# Fitting a minibinder to a hemerythrin-like domain

How do you grip a surface where oily side chains and proline rings lie right beside charged groups? A binder has to cover the first kind without stranding the second away from water. That was the problem posed by our target, a hemerythrin-like domain-containing protein from Oceanospirillaceae.

The target sequence: MPLLDLSAVPHVALSFMNDDHATATELANQLHAEIALAQDTNNTAKITELLTELYQHNVEHFAREELQMVDAAFPPYDCHKGEHERVLAQMQDVLSTWQKEHDLSQLSHYLSDVMIPWFIQHINTMDTVTAMFISRQQR

The starting minibinder, 79 residues long: MRVKRIKINFFYDDGDRVTHVLVDLFDEDGEELAYIQLSPEEIEKVVKYFNLPPPEPLVFTIILDVGVEVDESKFRVIQ

This is the structural model for those sequences.
């Protein structure tokens, strides 16, 4: 069972954001599946690889959004960017702790109880308003 | 212009203060007609009027379903 059904990911007014959100969802689901397998296989290297890839994807995705916000002169840019910075710092701590401890339960909790709820809320609120504002600049 | 839905989006800083308010107007088909960014004075009045809850996340949106004609002179009309 996937951690997050792609159909449950809200869509916003900009296609690149929807594409990036779908990629993040796919990586998170792959990571979730590997965590479940690691109970039996002890394959922590694949988990580290996927978690690192998800982190790097988020860095690149947030950078793309932030560039668009600057280009459109989005008034609450600092609010949106600040949330991105908070989340990236949080994820860096998770990756560092995982590399030291290889605690499957802790990583699973981060994904299901922290990252996914934030992801959905962020898309429904900040990303929705941001994408709409930017999309009107292209008219 | 004939407005069917109004979205009022409140943006907060780290100190739980509202720093920006964007008001978006929509027609019956859900297409955006116009928007306005409120001035600091207008923000102060709107925040007081709605008695907003603590933010979580840093954006709070009020949605009003209406059926009104709105004077577009104060808005940025979407073409």

Every structure and binding outcome here was computed, not measured. Mutations were always in the binder, and each variant was built on the best design so far and compared with it.

## 1. H20M

We began on the binder's second strand, where H20 lay against target P75 and P76 and hydrogen-bonded to the P75 backbone. Predicted affinity following H20M turned out lower, so histidine stayed. The variant could not be placed reliably, which left no contacts to explain the loss.

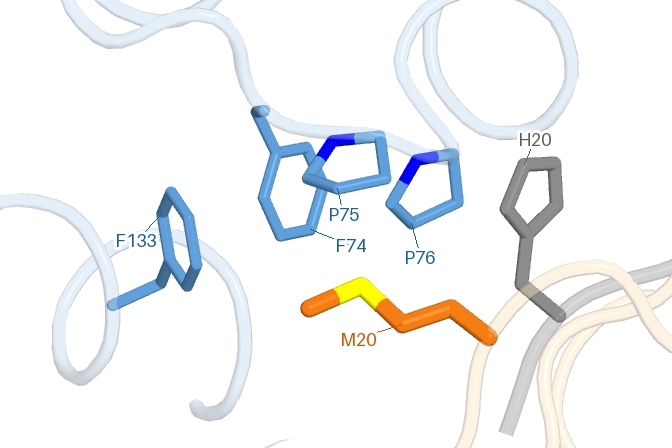
H20M near target F74, P75, P76 and F133, with the old side chain gray, the new one orange and target residues blue. Only one of the repeated predictions is pictured each time, with dashes for its possible hydrogen bonds; some don't hold up in repeat predictions, and the text doesn't count them.

## 2. D14R+P57T

Both positions sat in loops: D14 had no steady partner, and P57 touched target Q121. With D14R+P57T, the binder was predicted to bind far more readily, and both mutations were kept.

R14 formed a salt bridge with target E83, though near the target's positive R86, while T57 reached target T125 as well as Q121. Charge pairing, added packing or both may have helped.

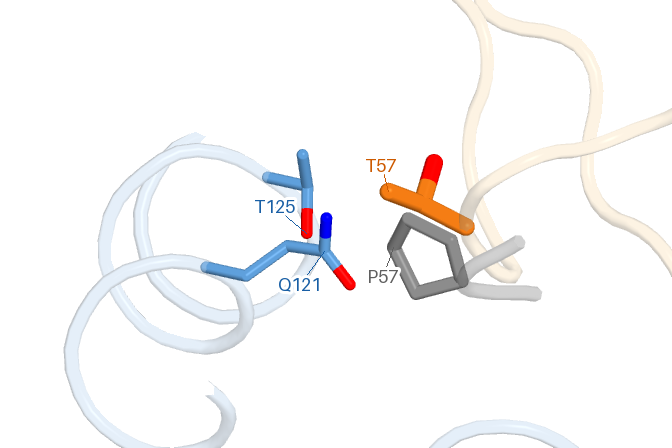
P57T with target Q121 and T125.

## 3. E32F

Loop residue E32 leaned on target R136 and paired with its charge. In the model, E32F appeared roughly neutral and was not adopted.

The ring touched target M132 and R136, and binder E31 replaced binder D24 in a salt bridge to that arginine. Gains and losses may have cancelled.

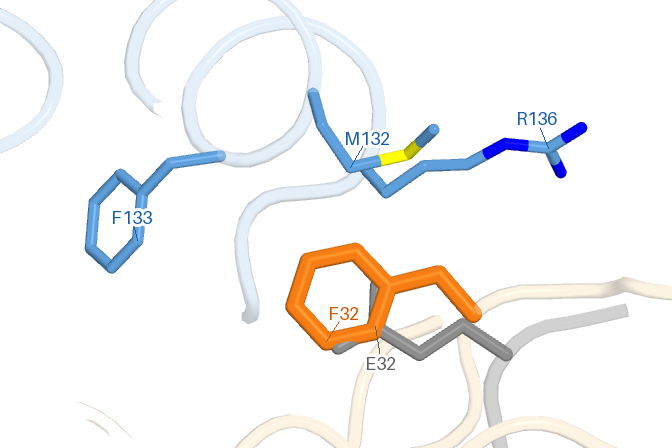
E32F with target M132, F133 and R136.

## 4. H20M

H20M came up again, with histidine still contacting target P75 and P76. The calculation flagged a large affinity loss, and the mutation was dropped.

Methionine touched both prolines without the backbone hydrogen bond. Elsewhere, binder F11 lost target F74, and binder E32 and Y35 lost interactions with target R136. Perhaps the long, flexible chain disturbed how the binder sat.

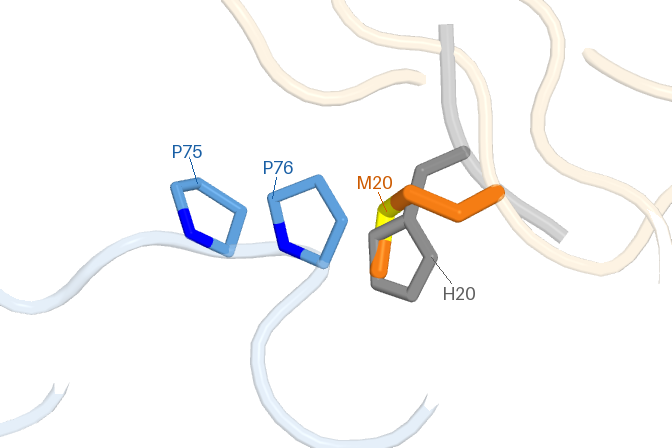
H20M with target P75 and P76.

## 5. H20V+V59Q

This variant changed H20, on the target's prolines, and fourth-strand V59, on target T125 and M126. Following H20V+V59Q, the binder was expected to bind about as strongly as before, and neither mutation was kept.

Both new residues preserved that packing. V20 gave up the hydrogen bond, while Q59 made one to the backbone of target M126. Either one bond compensated for the other, or neither mattered much.

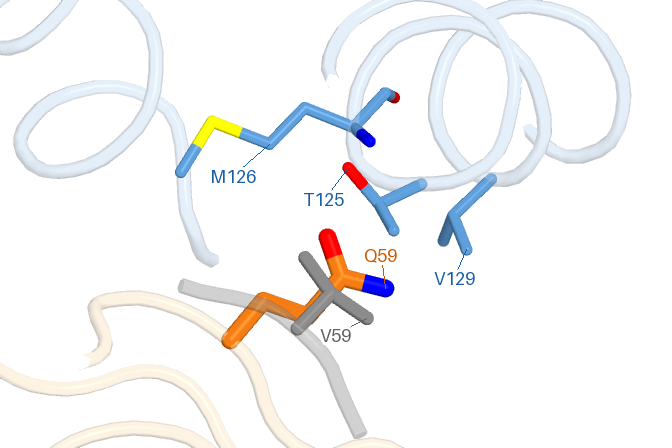
V59Q with target T125, M126 and V129.

## 6. F11Y+V59A

On the first strand, F11 nestled among target F74, P76, M126 and V129, while V59 met target T125 and M126. Consider F11Y+V59A, which greatly worsened predicted binding and was discarded.

No dependable bound structure emerged. A hydroxyl in an oily patch could have been costly, as could alanine's smaller surface, but the pair could not separate those effects.

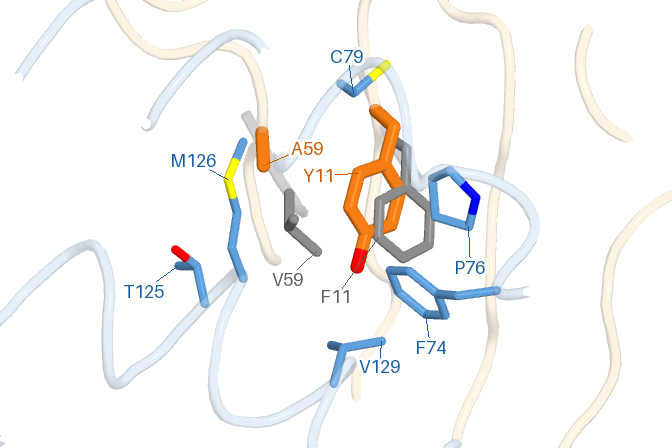
F11Y+V59A with target F74, P76, C79, T125, M126 and V129.

## 7. N9E+R14E

First-strand N9 touched target V129, and R14 paired with target E83, close to R86. Computed affinity following N9E+R14E turned out far lower, so both were set aside.

The binding geometry was uncertain. Plausibly, E14 repelled the target's glutamate, or E9 brought a charge against a nonpolar valine.

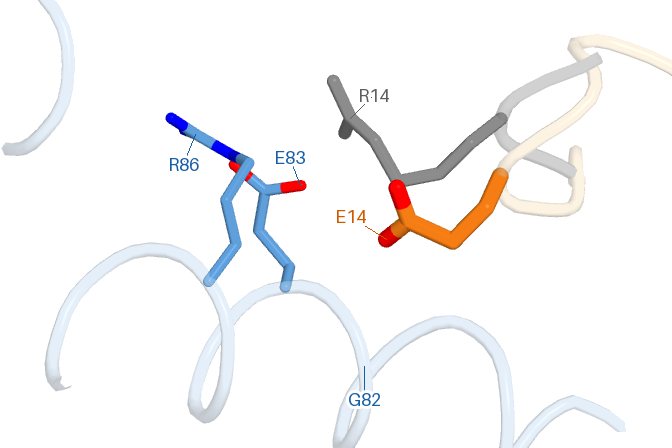
R14E, laid onto the earlier design's pose, with target G82, E83 and R86.

## 8. Y35T

On the third strand, Y35 rested against target F133 and R136. Carrying Y35T, the binder was predicted to engage far more readily, and this became the best design so far.

Threonine hydrogen-bonded to target R136. Binder L22 gained target P76, and binder I78 traded target R136 for P75 and F133. Removing a bulky ring may have let these neighbours settle onto the nonpolar surface.

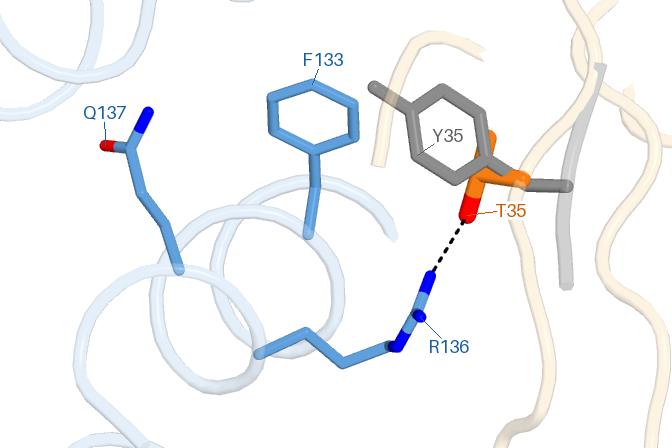
Y35T with target F133, R136 and Q137.

## 9. E32F

E32 still lay against target R136 and formed a salt bridge with it. This time, E32F appeared to boost modelled binding, and it was carried forward.

Phenylalanine packed against the arginine, which lost its hydrogen bonds to binder T35 and Q79. An aromatic face can suit arginine's flat, charged end. Only Y35T distinguished this from variant 3, so the benefit apparently depended on that smaller residue.

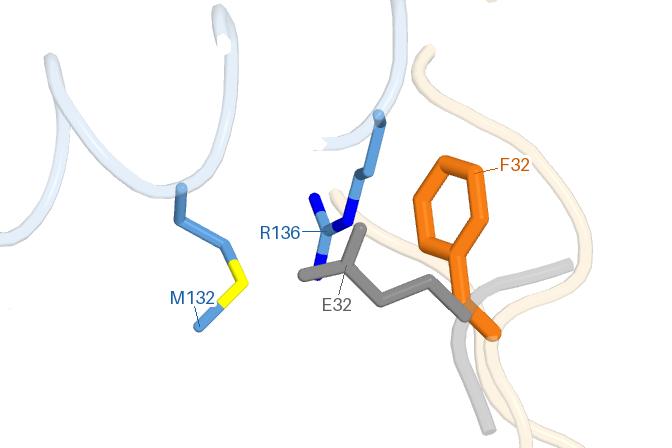
E32F with target M132 and R136.

## 10. F11L+D24L

F11 occupied the target's hydrophobic patch, and second-strand D24 formed a salt bridge with target R136. The prediction for F11L+D24L signalled a steep affinity loss, and neither was retained.

With no trustworthy placement, the cause stayed open: leucine lacked both the broad ring of one residue and the charge of the other.

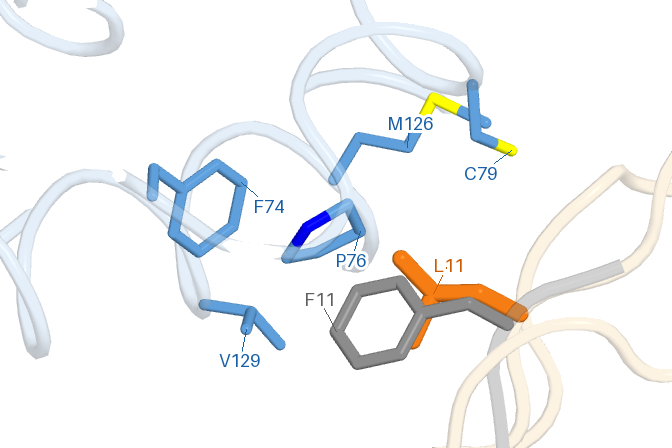
F11L with target F74, P76, C79, M126 and V129.

## 11. F11H

Here F11, in contact with target F74, P76, M126 and V129, changed alone. Following F11H, the binder was expected to bind much more weakly, so phenylalanine remained.

The model found no convincing arrangement. Histidine's ring is smaller and more polar, which suggested that aromatic character alone was not enough.

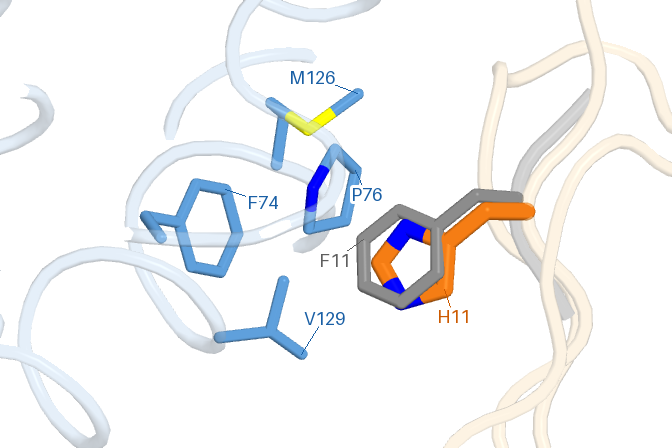
F11H, laid onto the earlier design's pose, with target F74, P76, M126 and V129.

## 12. Q37V+V59W

Third-strand Q37 touched target P75, and V59 by now covered target T125, M126 and V129. Take Q37V+V59W, which sharply worsened computed binding and went no further.

Both positions kept their partners, but binder F11 exchanged target M126 for C79, and binder T57 lost target T125. Tryptophan may have crowded its neighbours, although losing the glutamine could also have mattered.

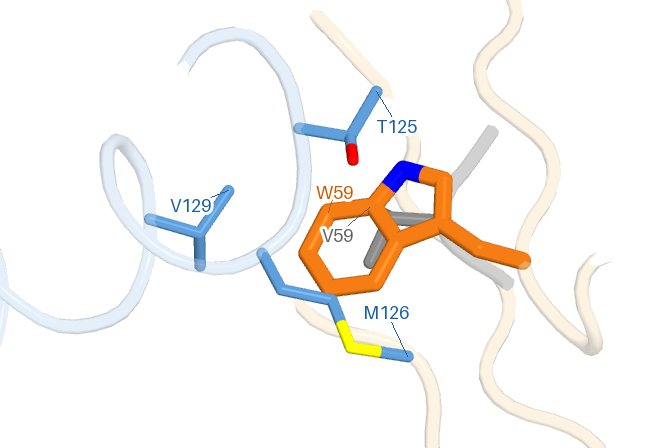
V59W with target T125, M126 and V129.

## 13. Q79R

The binder's C-terminal Q79 touched target F133, R136 and Q137, and hydrogen-bonded to the F133 backbone. Predicted affinity following Q79R turned out essentially unchanged, and glutamine stayed.

R79 replaced those contacts with a hydrogen bond from its own backbone to target Q137. The exact contacts of this tail seemed to matter little.

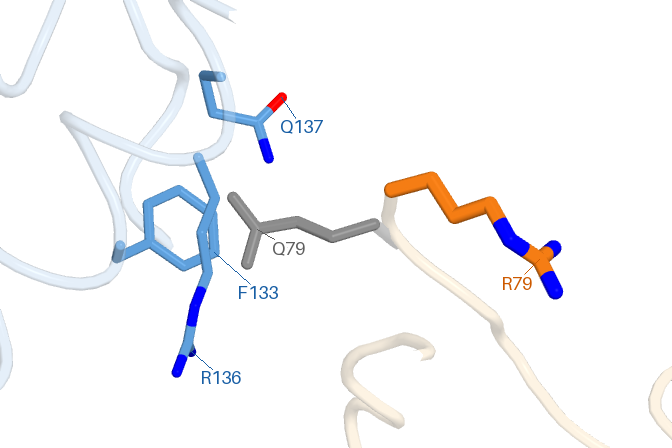
Q79R with target F133, R136 and Q137.

## 14. F11Y+Q79T

This pair changed F11, in the hydrophobic patch, and Q79, beside target F133, R136 and Q137. With F11Y+Q79T, the modelled binder bound far less readily, and both were left behind.

Y11 kept target F74, P76 and V129 but lost M126, and T79 touched only target F133. Tyrosine's hydroxyl was a reasonable suspect, as in variant 6, but F11Y was never tested alone.

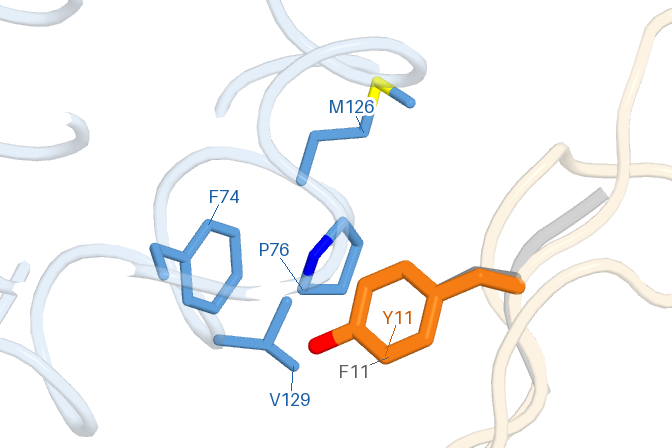
F11Y with target F74, P76, M126 and V129.

## 15. H20V

H20 still covered target P75 and P76 and bonded to the P75 backbone. By computation, H20V appeared about neutral, and the best design so far stood.

Valine touched both prolines with no hydrogen bond. That bond therefore looked dispensable, and methionine's earlier trouble more likely came from its shape.

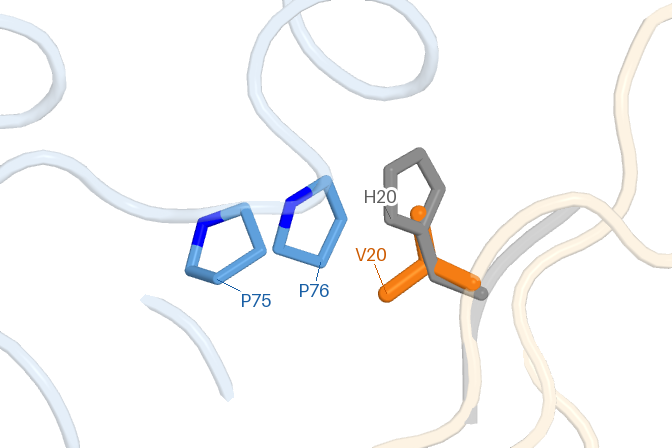
H20V with target P75 and P76.

## 16. R14D+H20A

By this stage R14 sat near target R86 without its earlier salt bridge, and H20 remained on the target's prolines. For R14D+H20A, the model pointed to a large drop in affinity, and the pair was rejected.

No reliable complex was obtained. Alanine may have been too small to cover the prolines, or aspartate may have been unwelcome near target E83.

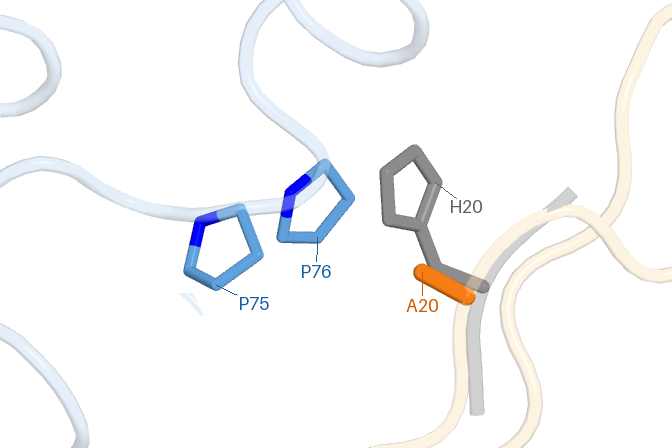
H20A with target P75 and P76.

## 17. N9Q+F32A

N9 only grazed target V129, while F32 lay against target R136. Following N9Q+F32A, the binder was predicted to bind more weakly, so neither was kept.

Q9 made fuller contact with the valine, and A32 still reached the arginine. Losing the aromatic face was a plausible cost, though N9Q could have contributed.

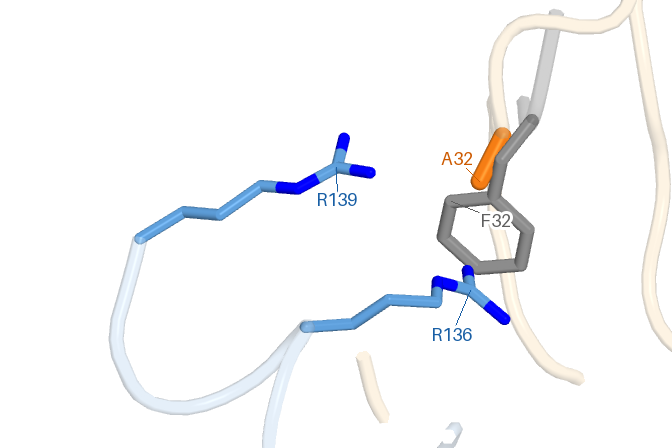
F32A with target R136 and R139.

## 18. F11L

F11 still spanned target F74, P76, M126 and V129. Consider F11L on its own, which made predicted binding far worse and was not adopted.

Leucine reached only target P76 and M126, and binder L22, L58 and V59 lost target P75, C79 and V129, respectively. Hydrophobicity apparently could not substitute for the ring's size and shape.

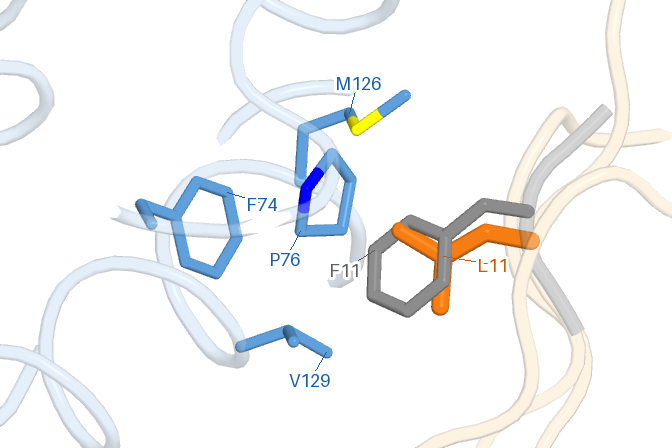
F11L with target F74, P76, M126 and V129.

## What this target wants from a binder

The best design overall was variant 9, carrying D14R+E32F+Y35T+P57T. Its predicted binding was far better than the start's, and its interface was modelled with confidence.

Its sequence: MRVKRIKINFFYDRGDRVTHVLVDLFDEDGEFLATIQLSPEEIEKVVKYFNLPPPETLVFTIILDVGVEVDESKFRVIQ

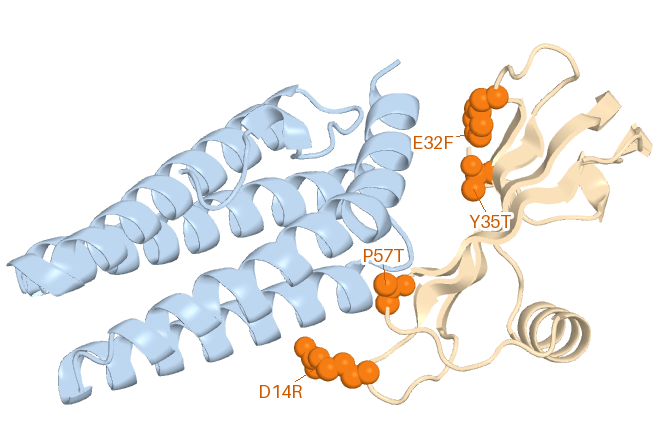
The whole final complex, with the target pale blue, the binder pale orange and side chains that differ from the start as orange spheres.

Above all, the predictions favored phenylalanine at binder position 11, against target F74, P76, M126 and V129. They favored histidine or valine at binder position 20, covering the target's prolines alongside binder L22 and Q37. Binder T57 and V59 lined the target helix around T125, and glutamine at 59 was tolerated together with H20V.

Around target R136, the preferred binder had a small threonine at 35 and, with that in place, phenylalanine at 32, while keeping its D24 salt bridge. Arginine at binder position 14 and threonine at 57 were favored as a pair, and position 79 accepted glutamine or arginine.

The predictions argued against leucine or histidine at binder position 11 and methionine at 20. Less certainly, since these appeared only in pairs, they also discouraged tyrosine at 11, an acid at 14, alanine at 20 or 32, and alanine or tryptophan at 59.